The target is a DUF1905 domain-containing protein from Microbacteriaceae.

Target sequence: MRIEFESVVTRWEKRVDDWFFATMPGEISVELRELPAPPRGFGSLRVQARIGASIWNTSIFFDGAAFVLPLKKAIRTAQDISEGDIVLVDLDVLDL

Starting antibody Fv, numbered sequentially along each chain: VH: EVQLVQSGAEVKKPGSSVKVSCKASGGTFNKYAISWVRQAPGQGLEWMGGILPYLGTANYAQKFQGRVTITADESTSTAYMELSSLRSEDTAVYYCARGGPGRYHTASPFHSWGQGTLVTVSS VL: NFMLTQPHSVSESPGKTVTISCTRSSGNIGDGYVYWYQQRPGSAPTTVIYRNNERPSGVPDRFSGSIDSSSNSASLTISGLKTEDEADYYCQSRENKRLSVVFGGGTKLTVL

Predicted complex (target, then binder):
């Protein structure tokens, strides 16, 4: 299943390192959550993600309202992504 | 199939404003990104800006920043583009366009286009 | 910001193949998807290629798109040219981190 959306990059301050995320729109997240998928910890789904020229395999996690895509430091560096940027996210949901 | 129907042609004087409407029909997808693209006579396509409902903001091309306002009314499935301080070089066909074949909201590609609205600015 | 540069015009005979280039001025062409639009006189544009090389339903398979990172460009190729292909063609992409859409200047295709 292929999903595209635009998202504002958000930062959650943590004690050691800050976490950076792109949040999937709530409507898409609810539909996706209700599809049959293999059981995984923390309500996660495996995806192949793309932002710009960067393609990587990762998991998205349901935070109670929406799925969130963690933005690894390597990806943020490669795409010059900062908090508040609008990014176009392209996901291929592998668990479906 | 989604159709985009725009308001009719307008003739305006320099210094005035124009507000063009773009009504989406066909289904429940009134939350799609809507962009505005203009084309002056004999010229190419020029992106003016767009609105992304789930981000809560409109975004504008730098050239139009401060003169253009893009809004949406979800209850009527209608987007609006208002261009102020009109000049003769603003004479163009103004298109609205909706994001394309991705399952969900995107500002690009422009999958569906309105029929265009001719705005003529003359003294 | 970046620019997309297209040749102003191209021409070719029916049955032949034409390629329209779209060169990105800065950054990498692969940083975002490239889209192609056909516009006939007096009509709104229609999409003929999306996501670099995908065709919408109803677009003939003689239309194809490609990306070339070495020349930092995209290409629209139309094979088996027909007189109905005579139109203006625009490439389009966006900046990676901004909601900012860029169109190429357009290419007038003449089928002689």
């Amino acid at each position: 299943m292929r999903i595209e959306f635009e998202s504002v990059v958000t930062r959650w301050e943590k004690r050691v390192d800050d976490w950076f995320f792109a949040t999937m729109p709530g409507e898409i997240s609810v539909e996706l959550r209700e599809l049959p998928a293999p059981p995984r910890g923390f309500g996660s789904l495996r995806v192949q993600a793309r932002i710009g020229a960067s393609i990587w395999n990762t998991s998205i996690f349901f935070d109670g309202a929406a799925f969130v895509l963690p933005l690894k430091k390597a990806i943020r560096t490669a795409q010059d992504i900062s908090e508040g940027d609008i990014v176009l996210v392209d996901l291929d949901v592998l668990d479906l | 199939e989604v159709q985009l129907v725009q308001s009719g042609a307008e003739v305006k004087k320099p210094g005035s404003s124009v507000k063009v409407s773009c009504k989406a029909s066909g289904g429940t997808f009134n939350k799609y990104a809507i962009s505005w693209v203009r084309q002056a006579p004999g010229q190419g396509l020029e992106w003016m800006g767009g609105i992304l409902p789930y981000l809560g903001t409109a975004n504008y091309a730098q050239k139009f920043q401060g003169r253009v306002t893009i809004t949406a009314d979800e209850s009527t499935s209608t987007a609006y583009m208002e261009l102020s301080s009109l000049r003769s070089e603003d004479t163009a066909v103004y298109y609205c366009a909706r994001g394309g074949p991705g399952r969900y909201h995107t500002a690009s590609p422009f999958h569906s286009w309105g029929q265009g609205t001719l705005v003529t600015v003359s003294s | 910001n970046f620019m997309l540069t297209q040749p102003h015009s191209v021409s070719e005979s029916p049955g032949k193949t034409v390629t329209i280039s779209c060169t990105r001025s800065s950054g990498n062409i692969g940083d975002g998807y490239v889209y192609w639009y056909q516009q006939r006189p007096g009509s709104a544009p229609t999409t003929v290629i999306y996501r670099n090389n995908e065709r919408p339903s109803g677009v003939p398979d003689r239309f194809s798109g490609s990306i070339d990172s070495s020349s930092n460009s995209a290409s629209l190729t139309i094979s088996g040219l027909k007189t109905e292909d005579e139109a203006d063609y625009y490439c389009q992409s966006r900046e990676n981190k901004r909601l900012s859409v860029v169109f190429g200047g357009g290419t007038k295709l003449t089928v002689l």

All structures here are computer models, and every binding effect is predicted from them rather than measured.

## Candidate 1

Is it correct that isoleucine in place of both heavy-chain Tyr54 and light-chain Asn96 improves predicted binding over the starting design, the initial template?

Result: Incorrect; it is predicted to underperform. Tyr54 hydrogen-bonds to the backbone of target Glu6 and rests against target Pro25, while Asn96 only grazes the target. The candidate has no reliable bound model, so the cause is unclear.

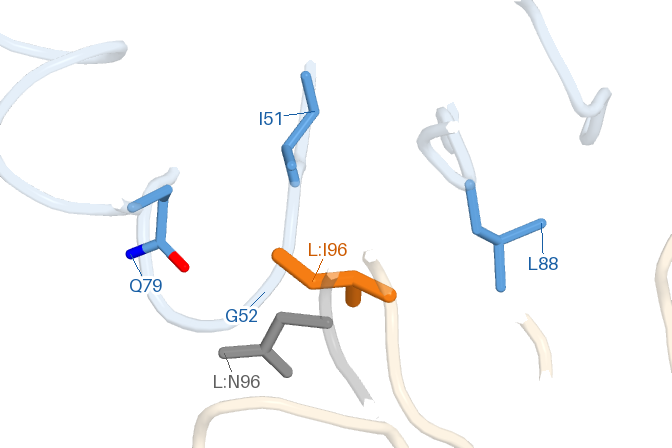
Isoleucine (orange) in place of light-chain Asn96 (gray), with target Ile51, Gly52, Gln79 and Leu88 (blue). Dashes in these pictures mark polar contacts in a single prediction; the description keeps to bonds found in a majority of the models.

## Candidate 2

Is isoleucine in place of heavy-chain Tyr54, with proline in place of heavy-chain Thr106, a gain or a loss?

Result: Seemingly a loss in predicted binding. Thr106 lightly brushes target Glu4 and Glu6, and the candidate finds no convincing placement. Proline might distort the loop, but its effect cannot be separated from the isoleucine's.

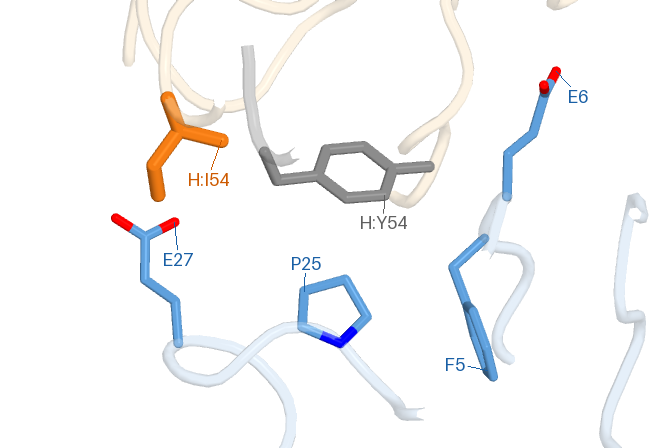
Isoleucine in place of heavy-chain Tyr54, overlaid on the template's pose, with target Phe5, Glu6, Pro25 and Glu27.

## Candidate 3

Does arginine in place of both heavy-chain Lys31 and light-chain Lys97 strengthen the hold on the target?

Result: No, predicted binding weakens. Lys31 hardly reaches target Glu27, but Lys97 forms a salt bridge with target Asp80 and hydrogen-bonds to its backbone. Arginine preserves the charges, yet docking becomes uncertain, so side-chain shape may matter at either site.

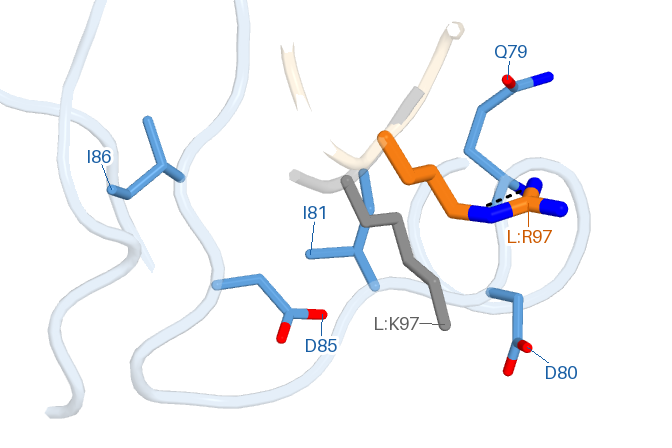
Arginine in place of light-chain Lys97, with target Gln79, Asp80 and Asp85.

## Candidate 4

True or false: aspartate in place of light-chain Tyr33, with tyrosine in place of light-chain Glu54, boosts predicted affinity?

Result: False; predicted affinity falls. Tyr33 hydrogen-bonds to target Arg2, Arg50 and Asp90, and Glu54 pairs with target Arg2. No dependable complex emerges. Aspartate could repel target Asp90, and tyrosine cannot keep the salt bridge, so either may contribute.

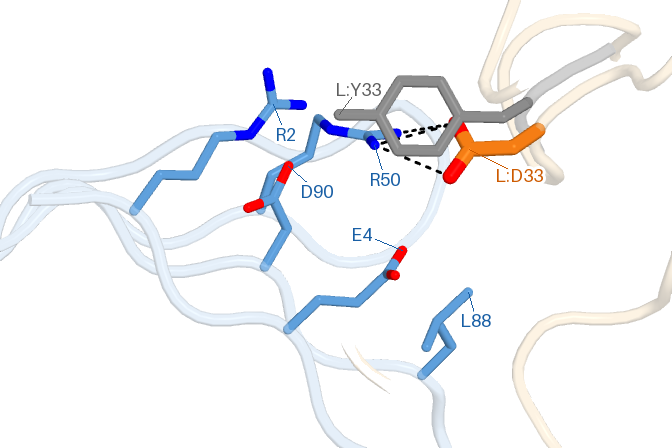
Aspartate in place of light-chain Tyr33, with target Arg2, Glu4, Arg50 and Asp90.

## Candidate 5

What is the predicted effect of aspartate in place of light-chain Asn96?

Result: Negative. Asn96 only skims target Gln79, Ile86 and Val87, which does not explain why the binding mode becomes uncertain. A negative charge may be unwelcome in a region containing target Asp80 and Asp85.

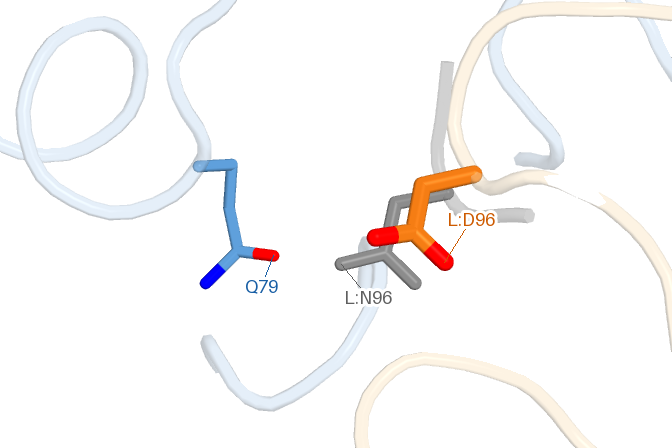
Aspartate in place of light-chain Asn96, with target Gln79.

## Candidate 6

Is it correct that a candidate with glutamine in place of heavy-chain Tyr104 and asparagine in place of light-chain Tyr33 outperforms the template?

Result: Incorrect; it is expected to bind less well. Tyr104 lies against target Ile3 and Ile28, and Tyr33 against target Arg50 and Asp90. The candidate cannot be placed reliably. Polar glutamine may suit the hydrophobic patch poorly, and asparagine may be too short for Tyr33's hydrogen bonds.

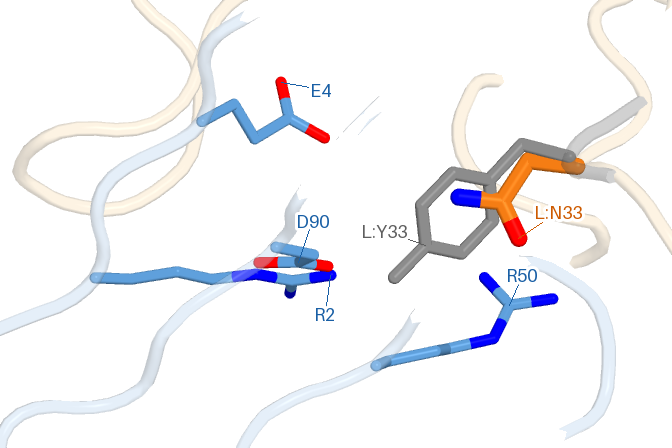
Asparagine in place of light-chain Tyr33, overlaid on the template's pose, with target Arg2, Glu4, Arg50 and Asp90.

## Candidate 7

Would you call arginine in place of light-chain Leu99 a gain or a loss?

Result: A loss, by prediction. Leu99 makes only glancing contact with target Glu6, and the arginine version has no trustworthy bound structure. The contacts leave this outcome unexplained.

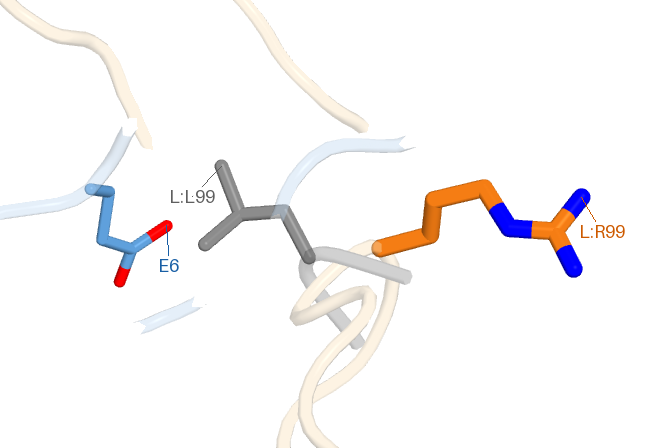
Arginine in place of light-chain Leu99, overlaid on the template's pose, with target Glu6.

## Candidate 8

Does proline in place of heavy-chain His105, with tyrosine in place of light-chain Gly30, strengthen modelled binding?

Result: No, modelled binding gets weaker. His105 grazes target Glu4, and the backbone of Gly30 hydrogen-bonds to target Arg50. No clear docking arrangement remains. Adding proline and removing glycine both restrict the backbone, so either could disturb a loop.

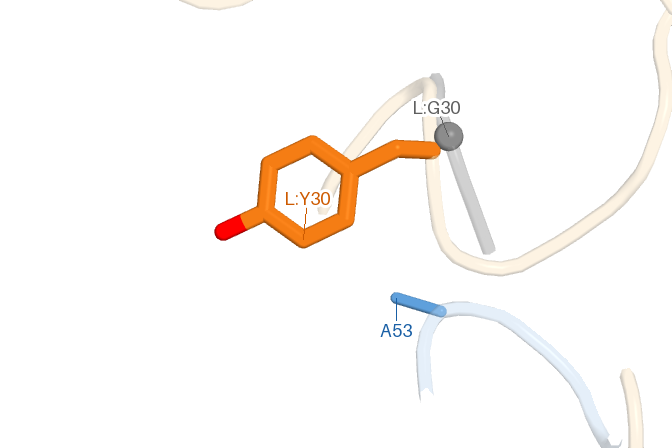
Tyrosine in place of light-chain Gly30, with target Ala53.

## Candidate 9

True or false: arginine in place of light-chain Gly30 raises computed affinity?

Result: False; computed affinity drops. The backbone hydrogen bond to target Arg50 may depend on a loop shape that glycine adopts most easily. This is tentative, since the candidate's position on the target is unresolved.

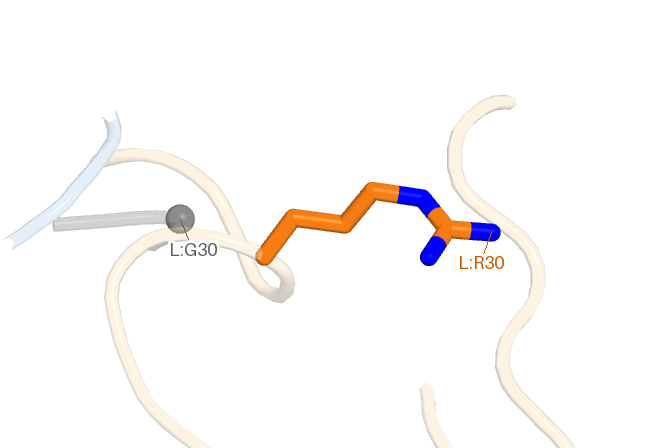
Arginine in place of light-chain Gly30, with no target residue close enough to draw.

## Candidate 10

What is the predicted effect of arginine in place of heavy-chain Tyr54 with valine in place of heavy-chain Tyr104?

Result: Negative. The rings that meet target Pro25, Ile3 and Ile28 are gone, and no credible complex is found. Valine is hydrophobic but perhaps too short, though the arginine could equally be responsible.

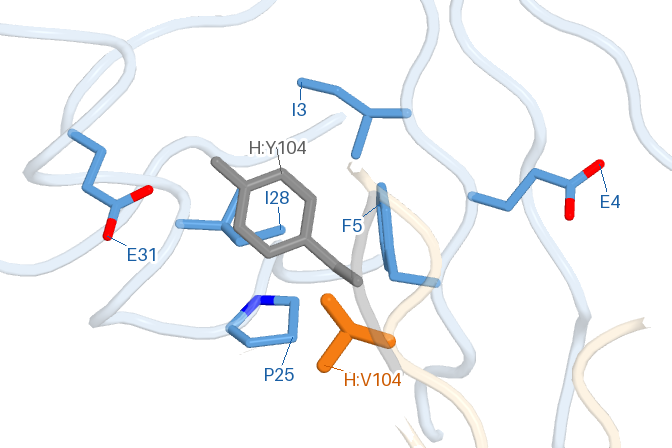
Valine in place of heavy-chain Tyr104, with target Ile3, Phe5, Pro25 and Ile28.

## Candidate 11

Is it correct that threonine in place of heavy-chain Leu55, with leucine in place of heavy-chain Tyr104, improves on the template?

Result: Incorrect; predicted binding is on par, and the template stays. Position 55 goes from marginal contact to none that persists. Leu104 nestles against target Phe5, Pro25 and Ile28 and pairs backbone to backbone with target Glu4 and Glu6. The antibody shifts, gaining bonds to target Glu4, while heavy-chain Tyr54 and light-chain Arg94 lose theirs to target Glu6. These changes may cancel.

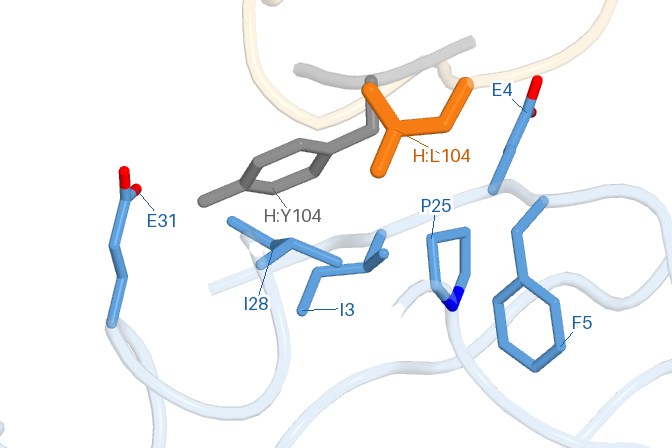
Leucine in place of heavy-chain Tyr104, with target Ile3, Phe5, Pro25 and Ile28.

## Candidate 12

Is tyrosine in place of light-chain Asp31 a gain or a loss?

Result: Seemingly a gain in predicted binding, and this becomes the template. Asp31 scarcely reaches the target, whereas Tyr31 lies against target Gly52 and Ala53. These small loop residues plausibly leave room for a flat ring, outweighing the loss of heavy-chain Tyr54's hydrogen bond to target Glu6.

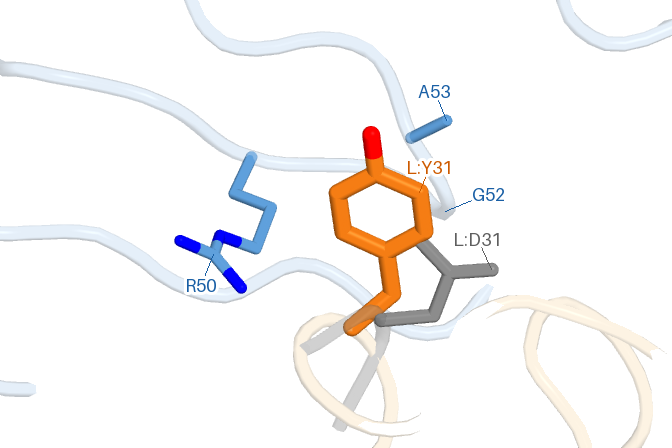
Tyrosine in place of light-chain Asp31, with the previous binder overlaid on the new pose beside target Arg50, Gly52 and Ala53.

## Candidate 13

Does valine in place of light-chain Tyr31, with tryptophan in place of light-chain Lys97, strengthen the hold on the target?

Result: No, the predicted hold weakens. The antibody repositions, and Val31 takes over light-chain Gly30's backbone bond to target Arg50 but lacks the ring's packing. Lys97 hydrogen-bonds to the backbone of target Gln79 in this template, while Trp97 merely brushes the target. Either loss could matter.

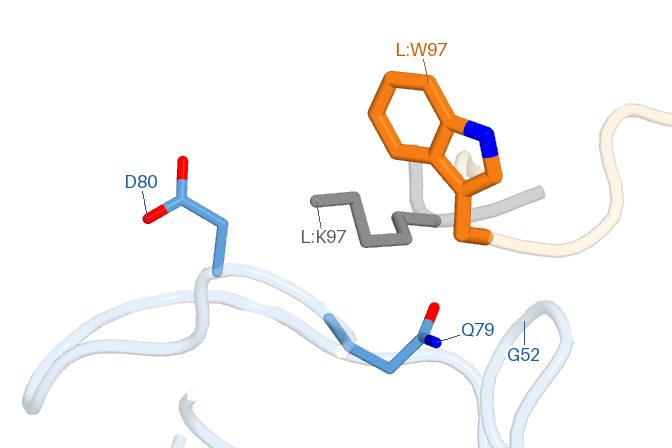
Tryptophan in place of light-chain Lys97, with target Gly52, Gln79 and Asp80.

## Candidate 14

True or false: aspartate in place of heavy-chain Tyr54, with glutamine in place of heavy-chain Thr106, boosts expected affinity?

Result: False; expected affinity falls sharply. In this template Tyr54 leans on target Pro25 and Glu27, and Thr106 grazes target Glu6. The candidate docks unconvincingly. Aspartate may repel target Glu27, although glutamine's share is unknown.

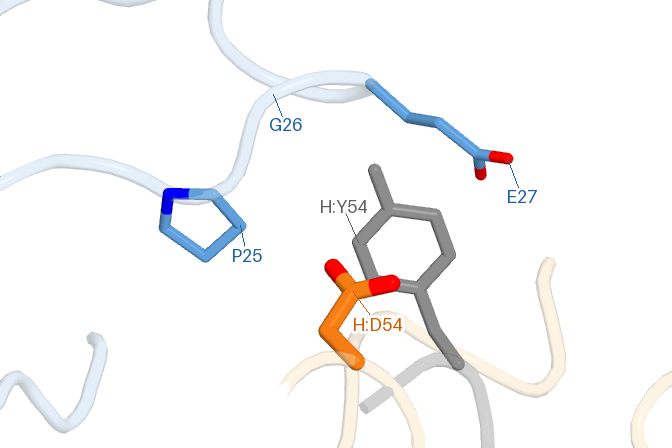
Aspartate in place of heavy-chain Tyr54, with target Pro25, Gly26 and Glu27.

## Candidate 15

What is the predicted effect of isoleucine in place of heavy-chain Leu52?

Result: Negative. Leu52 has no lasting target contact in this template, while Ile52 presses against target Glu6. Other heavy-chain contacts appear too, but the antibody moves and light-chain Tyr31 leaves target Gly52. That rearrangement may cost more than the added contacts provide.

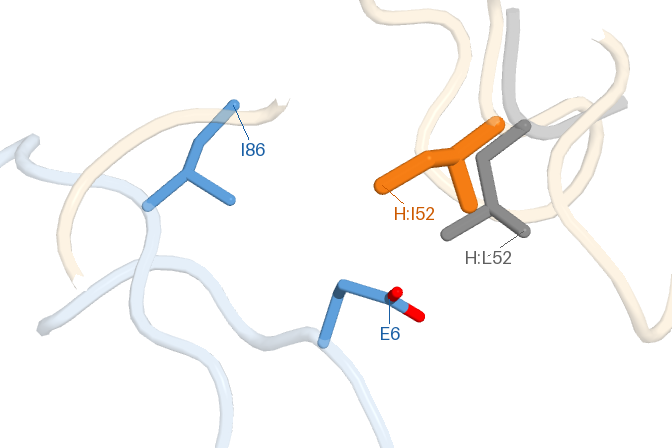
Isoleucine in place of heavy-chain Leu52, with the template overlaid on the new pose beside target Glu6 and Ile86.

## Candidate 16

Is it correct that isoleucine in place of heavy-chain Tyr54, with leucine in place of heavy-chain Arg103, improves on the template?

Result: Correct; predicted binding improves, and both substitutions join the template. Arg103 only skims target Glu4, whereas Leu103 fits against it, presumably along its nonpolar carbons. Ile54 keeps contact with target Glu27 but gives up the hydrogen bond to its backbone and the packing against target Pro25. Leucine's closer fit may explain the gain, but neither substitution is tested alone.

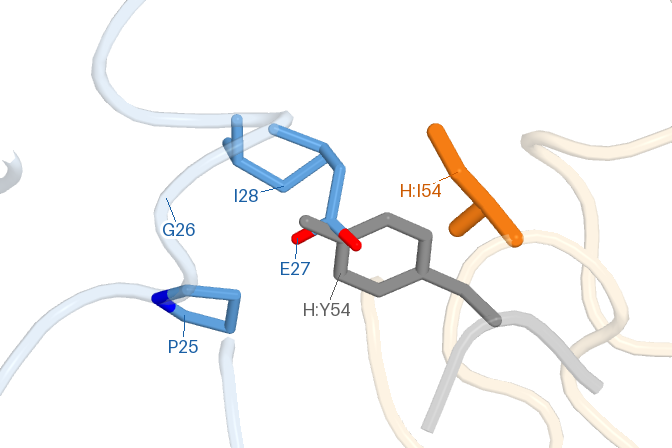
Isoleucine in place of heavy-chain Tyr54, with target Pro25, Gly26, Glu27 and Ile28.

## Candidate 17

Would you call glutamate in place of heavy-chain Gly100 a gain or a loss?

Result: A predicted loss. Neither residue consistently touches the target, so the contacts offer no explanation. A charged side chain might disturb the loop's shape.

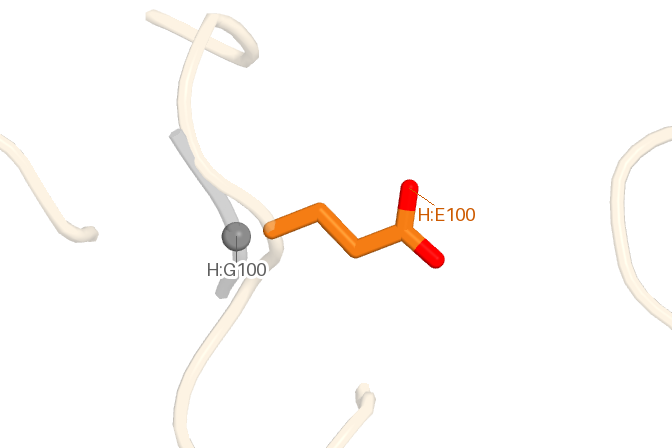
Glutamate in place of heavy-chain Gly100, with no target residue near enough to show.

## Candidate 18

Does tyrosine in place of both heavy-chain Leu103 and light-chain Arg94 strengthen the hold on the target?

Result: Yes, predicted binding strengthens greatly, and both substitutions are kept. Tyr103 preserves the packing against target Glu4. Tyr94 stays against target Leu88 but forfeits arginine's salt bridge to target Glu4. Elsewhere, heavy-chain Leu52 and Leu55 close onto target Glu6 and heavy-chain Ile54 reaches target Pro25, while light-chain Tyr33 loses its packing against target Arg50. The rings may seat the whole interface better, though their separate contributions are unknown.

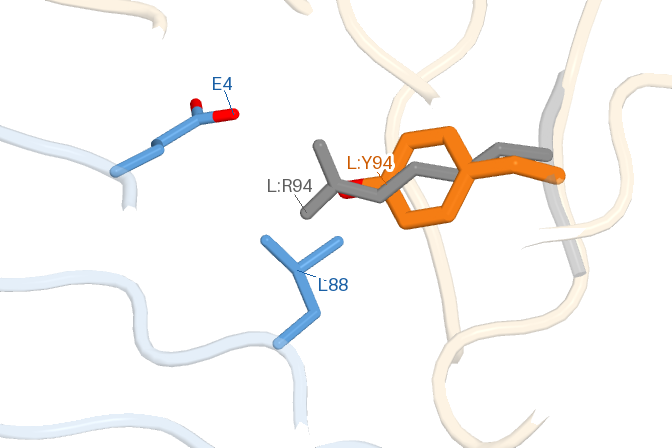
Tyrosine in place of light-chain Arg94, with target Glu4 and Leu88.

## What the predictions favor

Candidate 18 ranks best overall and is predicted to bind far better than the starting design. It carries heavy-chain Ile54 and Tyr103 and light-chain Tyr31 and Tyr94.

Its sequence: VH: EVQLVQSGAEVKKPGSSVKVSCKASGGTFNKYAISWVRQAPGQGLEWMGGILPILGTANYAQKFQGRVTITADESTSTAYMELSSLRSEDTAVYYCARGGPGYYHTASPFHSWGQGTLVTVSS VL: NFMLTQPHSVSESPGKTVTISCTRSSGNIGYGYVYWYQQRPGSAPTTVIYRNNERPSGVPDRFSGSIDSSSNSASLTISGLKTEDEADYYCQSYENKRLSVVFGGGTKLTVL

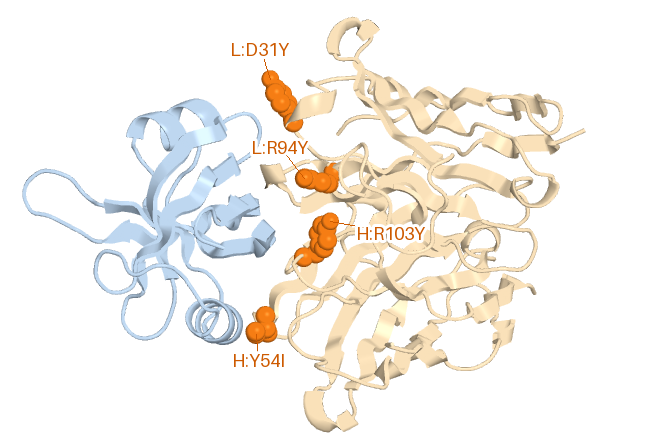
The whole final complex, with the target pale blue, the binder pale orange and side chains that differ from the start as orange spheres.

The predictions favor a heavy-chain loop that runs along the target's first strand, with Gly102 and Tyr104 pairing with its backbone and His105 and Thr106 hydrogen-bonding to target Glu4 and Glu6. Heavy-chain position 104 appears to need a sizeable hydrophobic group for the patch around target Phe5 and Ile28. The best combination puts a ring at heavy-chain 103 against target Glu4 and a nonpolar side chain at heavy-chain 54 beside target Pro25 and Glu27.

On the light chain, they favor tyrosine at 31 against target Ala53, at 33 for hydrogen bonds to target Arg2 and Asp90, and at 94 against target Leu88. They also favor keeping flexible Gly30, nonpolar Leu99, and Lys97 for its salt bridge to target Asp80.

Single substitutions argue against acidic residues at light-chain 96 and heavy-chain 100, arginine at light-chain 30 and 99, and isoleucine at heavy-chain 52. Paired substitutions caution, less directly, against charge at heavy-chain 54, proline at heavy-chain 105 or 106, and short polar residues at light-chain 33. Although this target surface is rich in charges, the predicted gains accompany uncharged side chains that fit closely against it.